Biochemist: The target is 2-amino-4-hydroxy-6-hydroxymethyldihydropteridine pyrophosphokinase from Helicobacter.

Target sequence: MREIICHSFFPMKQTNRLYLQNTSILSLGGNLKNPIKTFINLFRSLQNNRNIVLVSTSPIYKNPPFGYTNQNDFYNATMILTTNMCLIEFYRFVFYLERIFGRKRKRKFKNAPRILDIDILFFNDIFFRSSKLNIPHPHWQERESVLIPLLYQVNYKGN

Starting minibinder: DEDEVEYFIGRLLVNIFKRLFPTSGEEEIIKKIKKILKRFGDKIDKEDLESAVESLIKFFRKVR

Predicted starting complex, target first:
């Protein structure tokens, strides 16, 4: 039911890299197709992007569906990274990543099944509020799908 | 070096928590974090929870 899964690049802690100007924490989620494979492919894409330096990732947290219970279990992880993109550029980039790794399954009904959902939890230490983007994410401290991966990420020693 | 990465992550998290709880001292922030994490205590290993809390305390000490 609930499970911590260690797999390639999740968890990971990067050393010996020069960090870029801005720092962000992302939450990853999915419950369609193969979420673990999707997360790994996303990691590799970010690793090859020269505007991104990956700092660390959590293990993958498998958890039961929230709200709409007639669907597969969710897989969640968190990523800490640095980027030279400003917030708006980064938001557009994240939105683009969701599209190329996910289908057009962003439906209006809540908690619908997803191939990949990426939330920006934090961007530096700023507060930004708009109709489409809220930083910090308004519910990060209320969701186990965010808190549990982040907890394991903070505690990861890099064995 | 892993110490530099751990310090970077710790500094980031401490700054974020201070911004989220701007009227709270470090001890009060830690207490709030413990309360949030304890909400999931039956869902995660108790040793993992205690280790995570200890790591957060270390981050608050290092950022001084």

Structural biologist: All structures and binding changes here are computational predictions, not experimental observations.

Biochemist: The first mutant combines F8L and D48S. What do the original residues touch?

Structural biologist: F8, in binder helix 1, lies against target Y19, T23 and V55; D48, in helix 3, hydrogen-bonds to target Y152. Predicted affinity is far lower, and no reliable pose emerges. Losing either the ring or the hydrogen bond could be responsible.

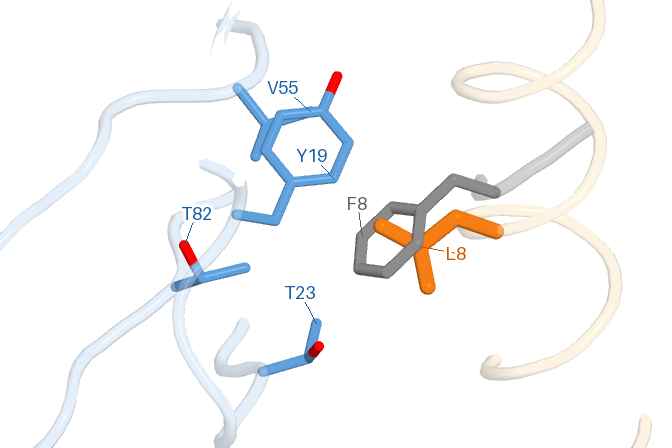
F8L beside target Y19, T23, V55 and T82, with the old side chain gray, the new one orange and target residues blue. The close-ups each come from a single predicted structure, whose polar contacts are dashed; some don't hold up in repeat predictions, and the text doesn't count them.

Biochemist: What about I9T in helix 1?

Structural biologist: I9 touches target V55 and I80. Predicted binding is essentially unchanged. Threonine keeps the I80 contact, perhaps because it shares isoleucine's branched shape. The parent sequence stays.

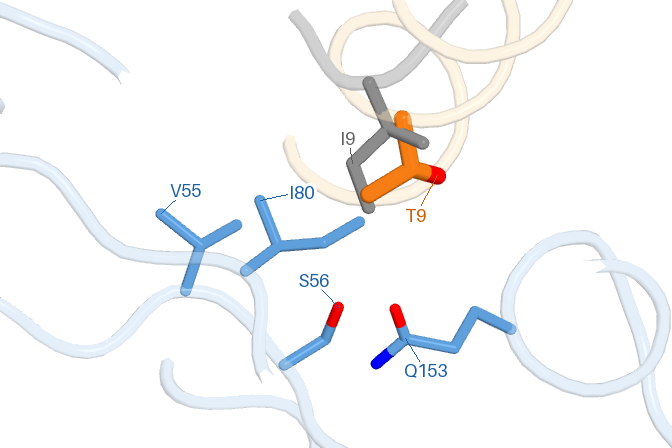
I9T with target V55, S56, I80 and Q153.

Biochemist: And L12T, one turn along?

Structural biologist: L12 rests on target T23 and I25. This mutant ranks better and becomes the parent sequence. Threonine keeps I25 and the binder shifts, with its E6 forming a salt bridge to target K13. The smaller side chain may let the helix settle differently.

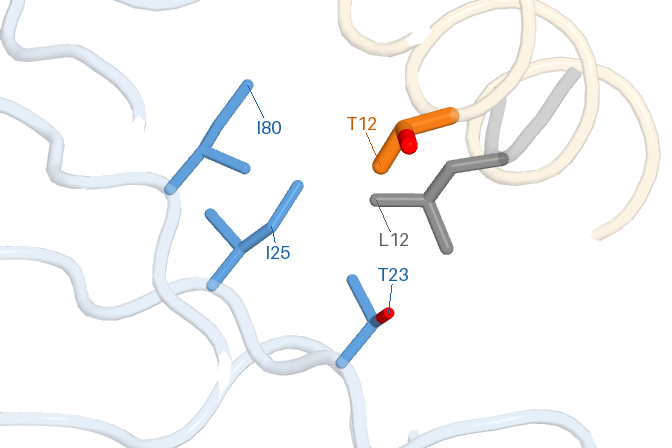
L12T with target T23, I25 and I80.

Biochemist: How do E6K and L49Q fare together?

Structural biologist: E6 makes that salt bridge, and L49, in helix 3, contacts target Y152. Predicted binding is reduced. The lysine hardly reaches K13 and the glutamine has no stable partner, so charge reversal, lost packing or both may matter.

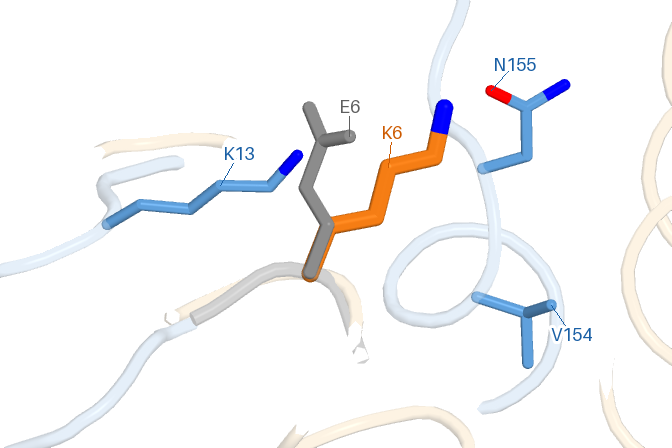
E6K with target K13, V154 and N155.

Biochemist: What happens with E4R and I44E?

Structural biologist: E4, in helix 1, pairs with target R17; I44, in a loop, nestles against target I4, Y61 and I148. The mutant is far inferior by the score, with no dependable pose. Plausibly, arginine repels R17 and glutamate suits a hydrophobic patch poorly.

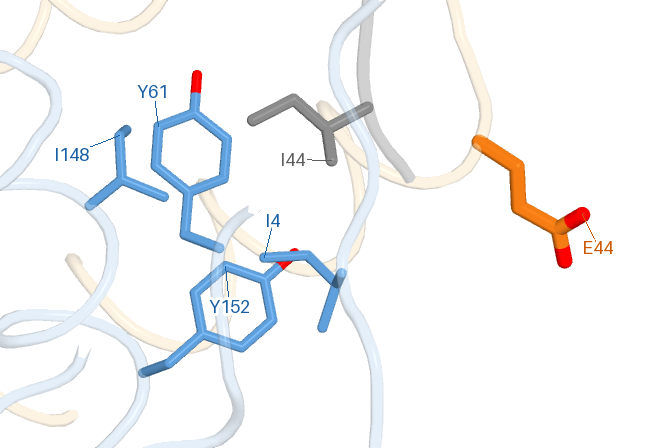
I44E, overlaid on the parent's pose, with target I4, Y61, I148 and Y152.

Biochemist: And L13I with K43E?

Structural biologist: L13, in helix 1, touches target Q153 and V154; K43, in helix 2, sits near the similarly charged target R2. Predicted affinity is higher, and both edits enter the parent sequence. I13 contacts target I80 and V154, while E43 forms a salt bridge with R2. Replacing repulsion with attraction probably helps, though neither edit is tested alone.

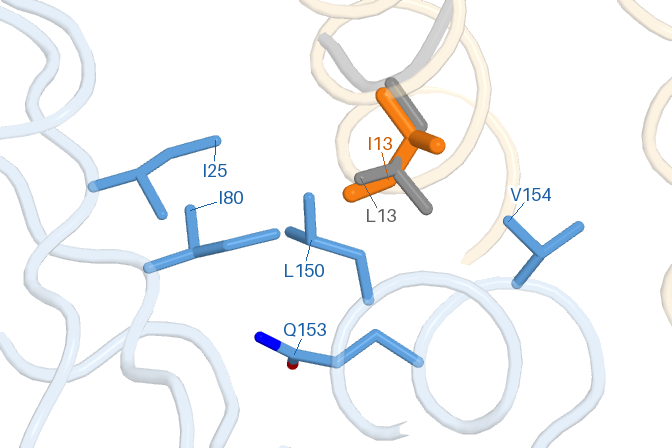
L13I with target I25, I80, L150, Q153 and V154.

Biochemist: What do E43L and F59E do?

Structural biologist: E43 holds that new bridge, and F59, in helix 3, leans on target V154. The pair is predicted to be deleterious. Leucine touches R2 without pairing charges, and glutamate only grazes V154; either loss could explain it.

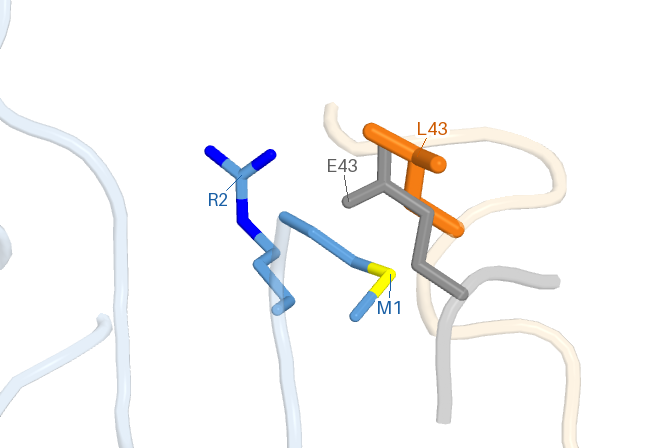
E43L with target M1 and R2.

Biochemist: Does F40Y in helix 2 change anything?

Structural biologist: F40 lies against target R2 and E144. Predicted binding is improved, so Y40 joins the parent sequence. Tyrosine has the same partners. Its hydroxyl may suit these charged surroundings, but the contacts offer no clear explanation.

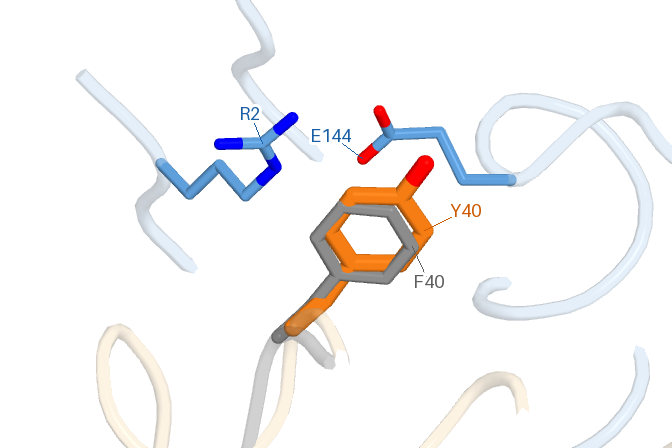
F40Y with target R2 and E144.

Biochemist: What about D1N and I9K?

Structural biologist: D1, at the binder's tip, just brushes target R17; I9 now touches target K13, V55, S56, I80 and Q153. The mutant ranks far worse and has no trustworthy pose. I suspect the lysine, a charge placed among hydrophobic residues and near K13, but the edits aren't separated.

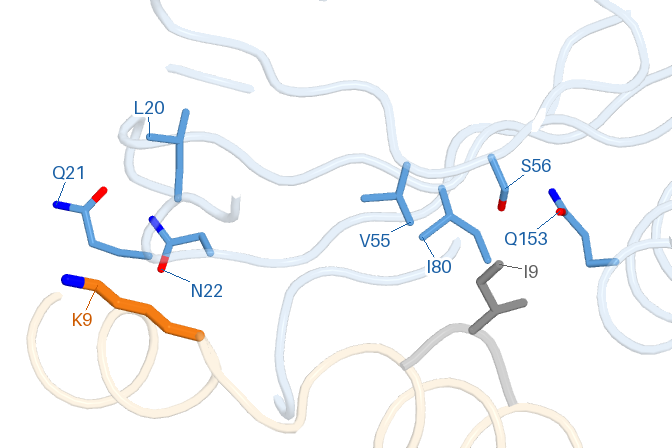
I9K, overlaid on the parent's pose, with target residues including V55, S56, I80 and Q153.

Biochemist: And V5E with L49H?

Structural biologist: V5, in helix 1, contacts target K13 and Q14; L49 contacts target I148 and Y152. Predicted affinity is much lower. E5 gains hydrogen bonds to target Q14 and Y19, but H49 leaves I148 and scarcely meets Y152. Lost packing may outweigh the polar gains.

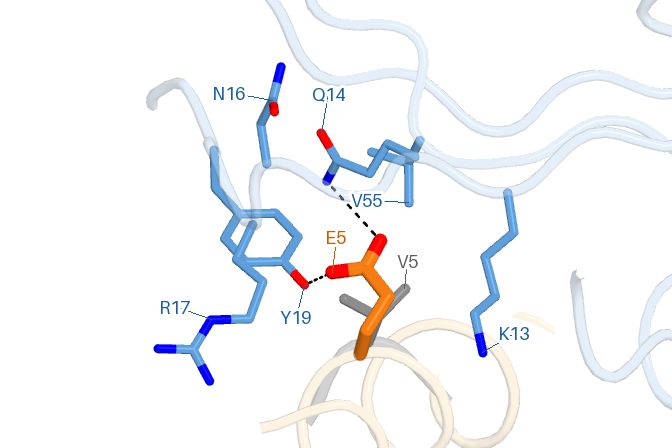
V5E with target K13, Q14, R17 and Y19.

Biochemist: How does I33Y in helix 2 fare?

Structural biologist: I33 sits on target L151. The edit is predicted to be deleterious. Tyrosine keeps L151 and hydrogen-bonds to the backbone of target L147, but binder F8, T12 and N15 each lose a contact. The bulkier ring may nudge helix 1 out of place.

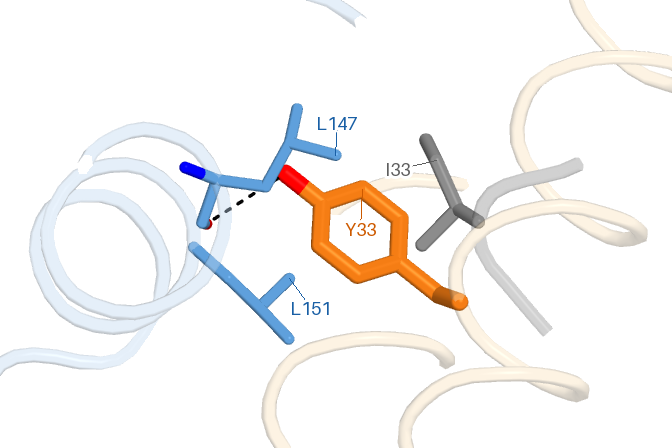
I33Y with target L147 and L151.

Biochemist: What about L20K with I44V?

Structural biologist: L20, in helix 1, rests on target W140; I44 touches target R2, E3, I4, Y61 and I148. Predicted binding is sharply reduced. Lysine keeps W140 and adds target Q141, while valine loses E3 and I148. The added charge or the shorter reach could be costly.

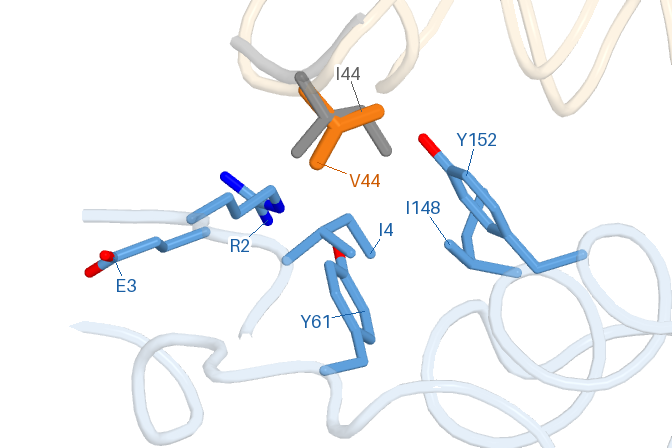
I44V with target R2, E3, I4, Y61, I148 and Y152.

Biochemist: And F21E, in the loop after helix 1?

Structural biologist: F21 lies against target Q141. By the score, this mutant is far inferior. Glutamate hydrogen-bonds to Q141, but several helix 1 contacts disappear. That bond apparently cannot replace the ring's packing.

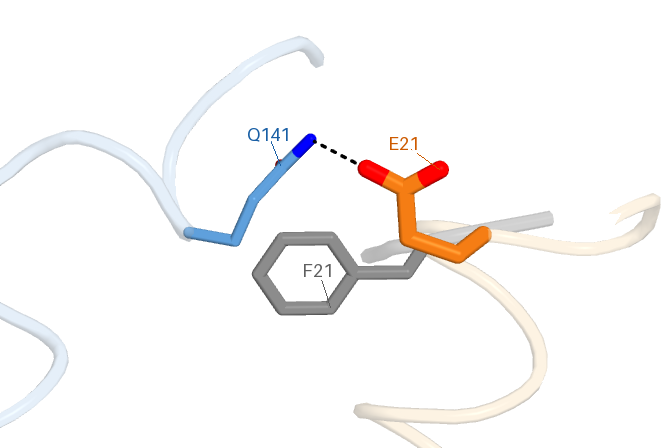
F21E with target Q141.

Biochemist: What does L49F do?

Structural biologist: L49 touches target I148 and Y152. The mutant ranks worse. Phenylalanine trades I148 for target L151, which binder L37 and A52 stop touching. The ring may displace useful neighbors.

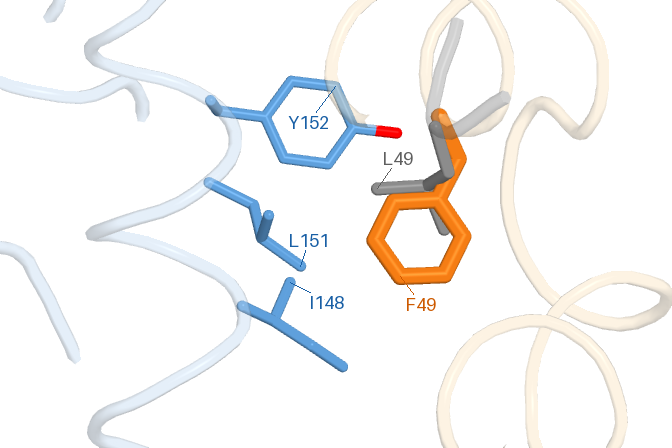
L49F with target I148, L151 and Y152.

Biochemist: How about D1M and R19K?

Structural biologist: D1 grazes target R17. R19, in helix 1, forms a salt bridge with target D125 and hydrogen-bonds to the backbone of D125 and I126. Predicted affinity is lower. M1 gains a backbone hydrogen bond to R17; K19 touches target F122, D125 and P136 but loses arginine's polar bonds. That may matter, though D1M clouds the comparison.

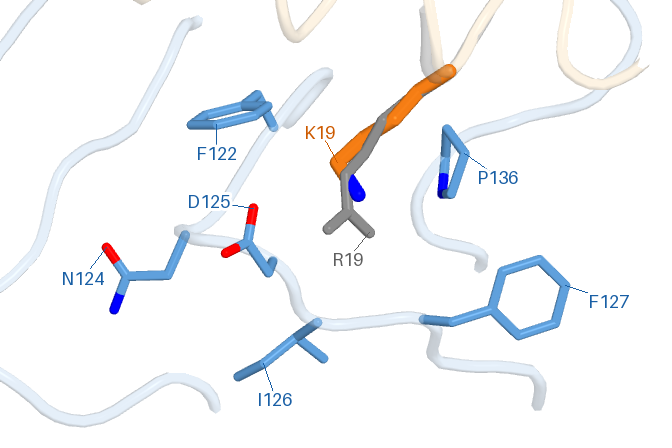
R19K with target F122, D125, I126 and P136.

Biochemist: And R19Y with L49F?

Structural biologist: The parent's R19 binds that same target loop, and L49 meets target I148 and Y152. Predicted binding is greatly reduced. Y19 packs broadly and hydrogen-bonds to the backbone of target I126 and F127, while F49 again swaps I148 for L151. Since L49F alone costs less, tyrosine probably adds a penalty despite its contacts.

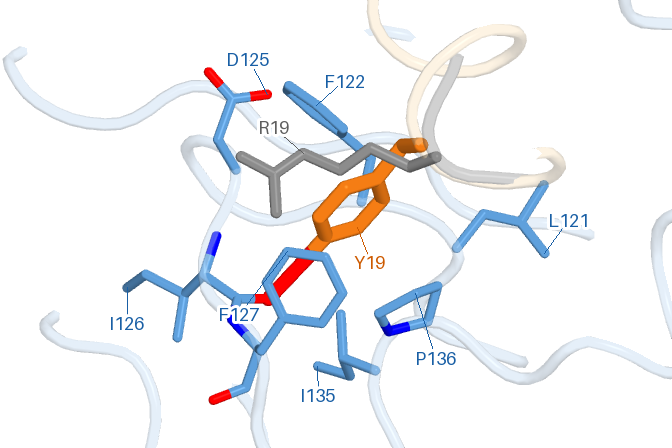
R19Y with target F122, D125, I126, F127 and P136.

Biochemist: What happens with I16F and R19Q?

Structural biologist: I16, in helix 1, sits among target I25, L121, F122 and L150; R19 holds target D125 and I126. Predicted affinity is far higher, and both edits pass into the parent sequence. F16 keeps isoleucine's partners and adds target W140 and V146. Q19 touches target F122 and P136 and hydrogen-bonds to the backbone of target N124. A better-filled hydrophobic pocket is a plausible cause, but the credit belongs to the pair. The D125 salt bridge is evidently dispensable here.

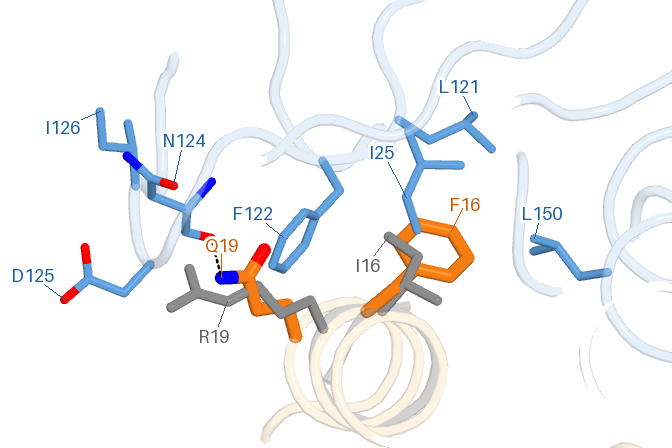
I16F and R19Q with target I25, L121, F122, N124 and L150.

Biochemist: And N15S with L49H?

Structural biologist: N15, in helix 1, touches target F122, and L49 touches target Y152. The mutant ranks far worse. Both replacements keep those partners, yet binder D3 loses a salt bridge to target K13, F16 loses V146, and D48 loses its hydrogen bond to Y152. The fit may loosen overall, though neither edit can be singled out.

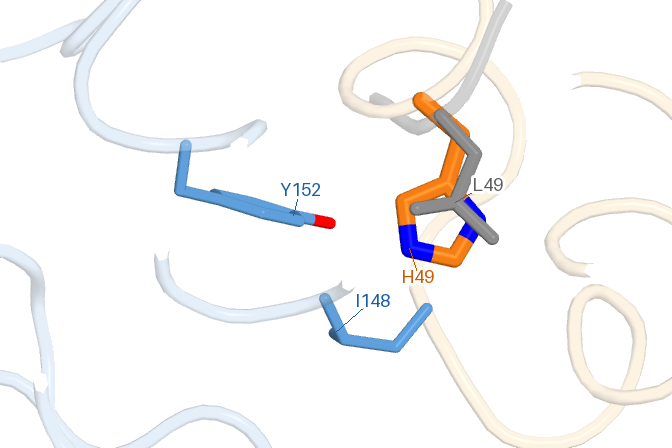
L49H with target I148 and Y152.

Biochemist: Which design comes out best?

Structural biologist: The one carrying L12T, L13I, I16F, R19Q, F40Y and K43E. It ranks far better than the start, and its interface is predicted with confidence.

Final sequence: DEDEVEYFIGRTIVNFFKQLFPTSGEEEIIKKIKKILKRYGDEIDKEDLESAVESLIKFFRKVR

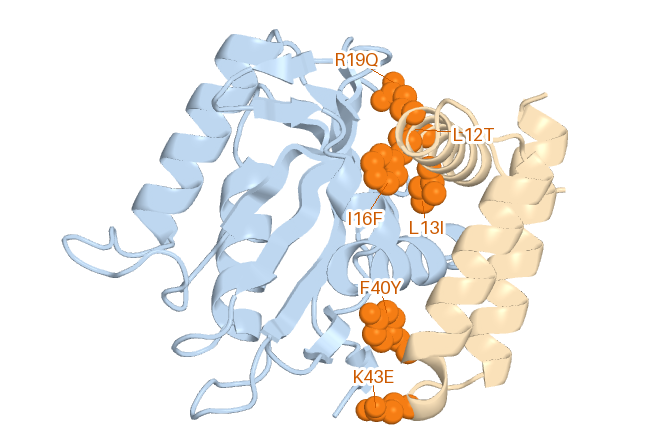
The final complex, with the target pale blue, the binder pale orange and the side chains that differ from the start as orange spheres.

Biochemist: So what does this target want from a binder?

Structural biologist: The predictions favor a largely hydrophobic helix 1: F8 against target Y19 and V55, I9 and I13 against target I80, and F16 in the pocket around target F122 and W140, followed by L20 and F21. They prefer a small threonine at binder position 12, and favor glutamine at 19 alongside F16.

Elsewhere, they favor aliphatic binder residues I33, I44 and L49 against target L151, I148 and Y152, and tyrosine at binder position 40. Around the edge, the best design places acidic E4, E6 and E43 opposite target R17, K13 and R2, while its D48 hydrogen-bonds to target Y152.

They disfavor rings at binder positions 33 and 49, charges replacing hydrophobic contacts, and positive residues facing the target's basic ones, although the evidence on charge comes mostly from paired edits. An extra hydrogen bond is no guarantee of better predicted binding when packing is lost elsewhere.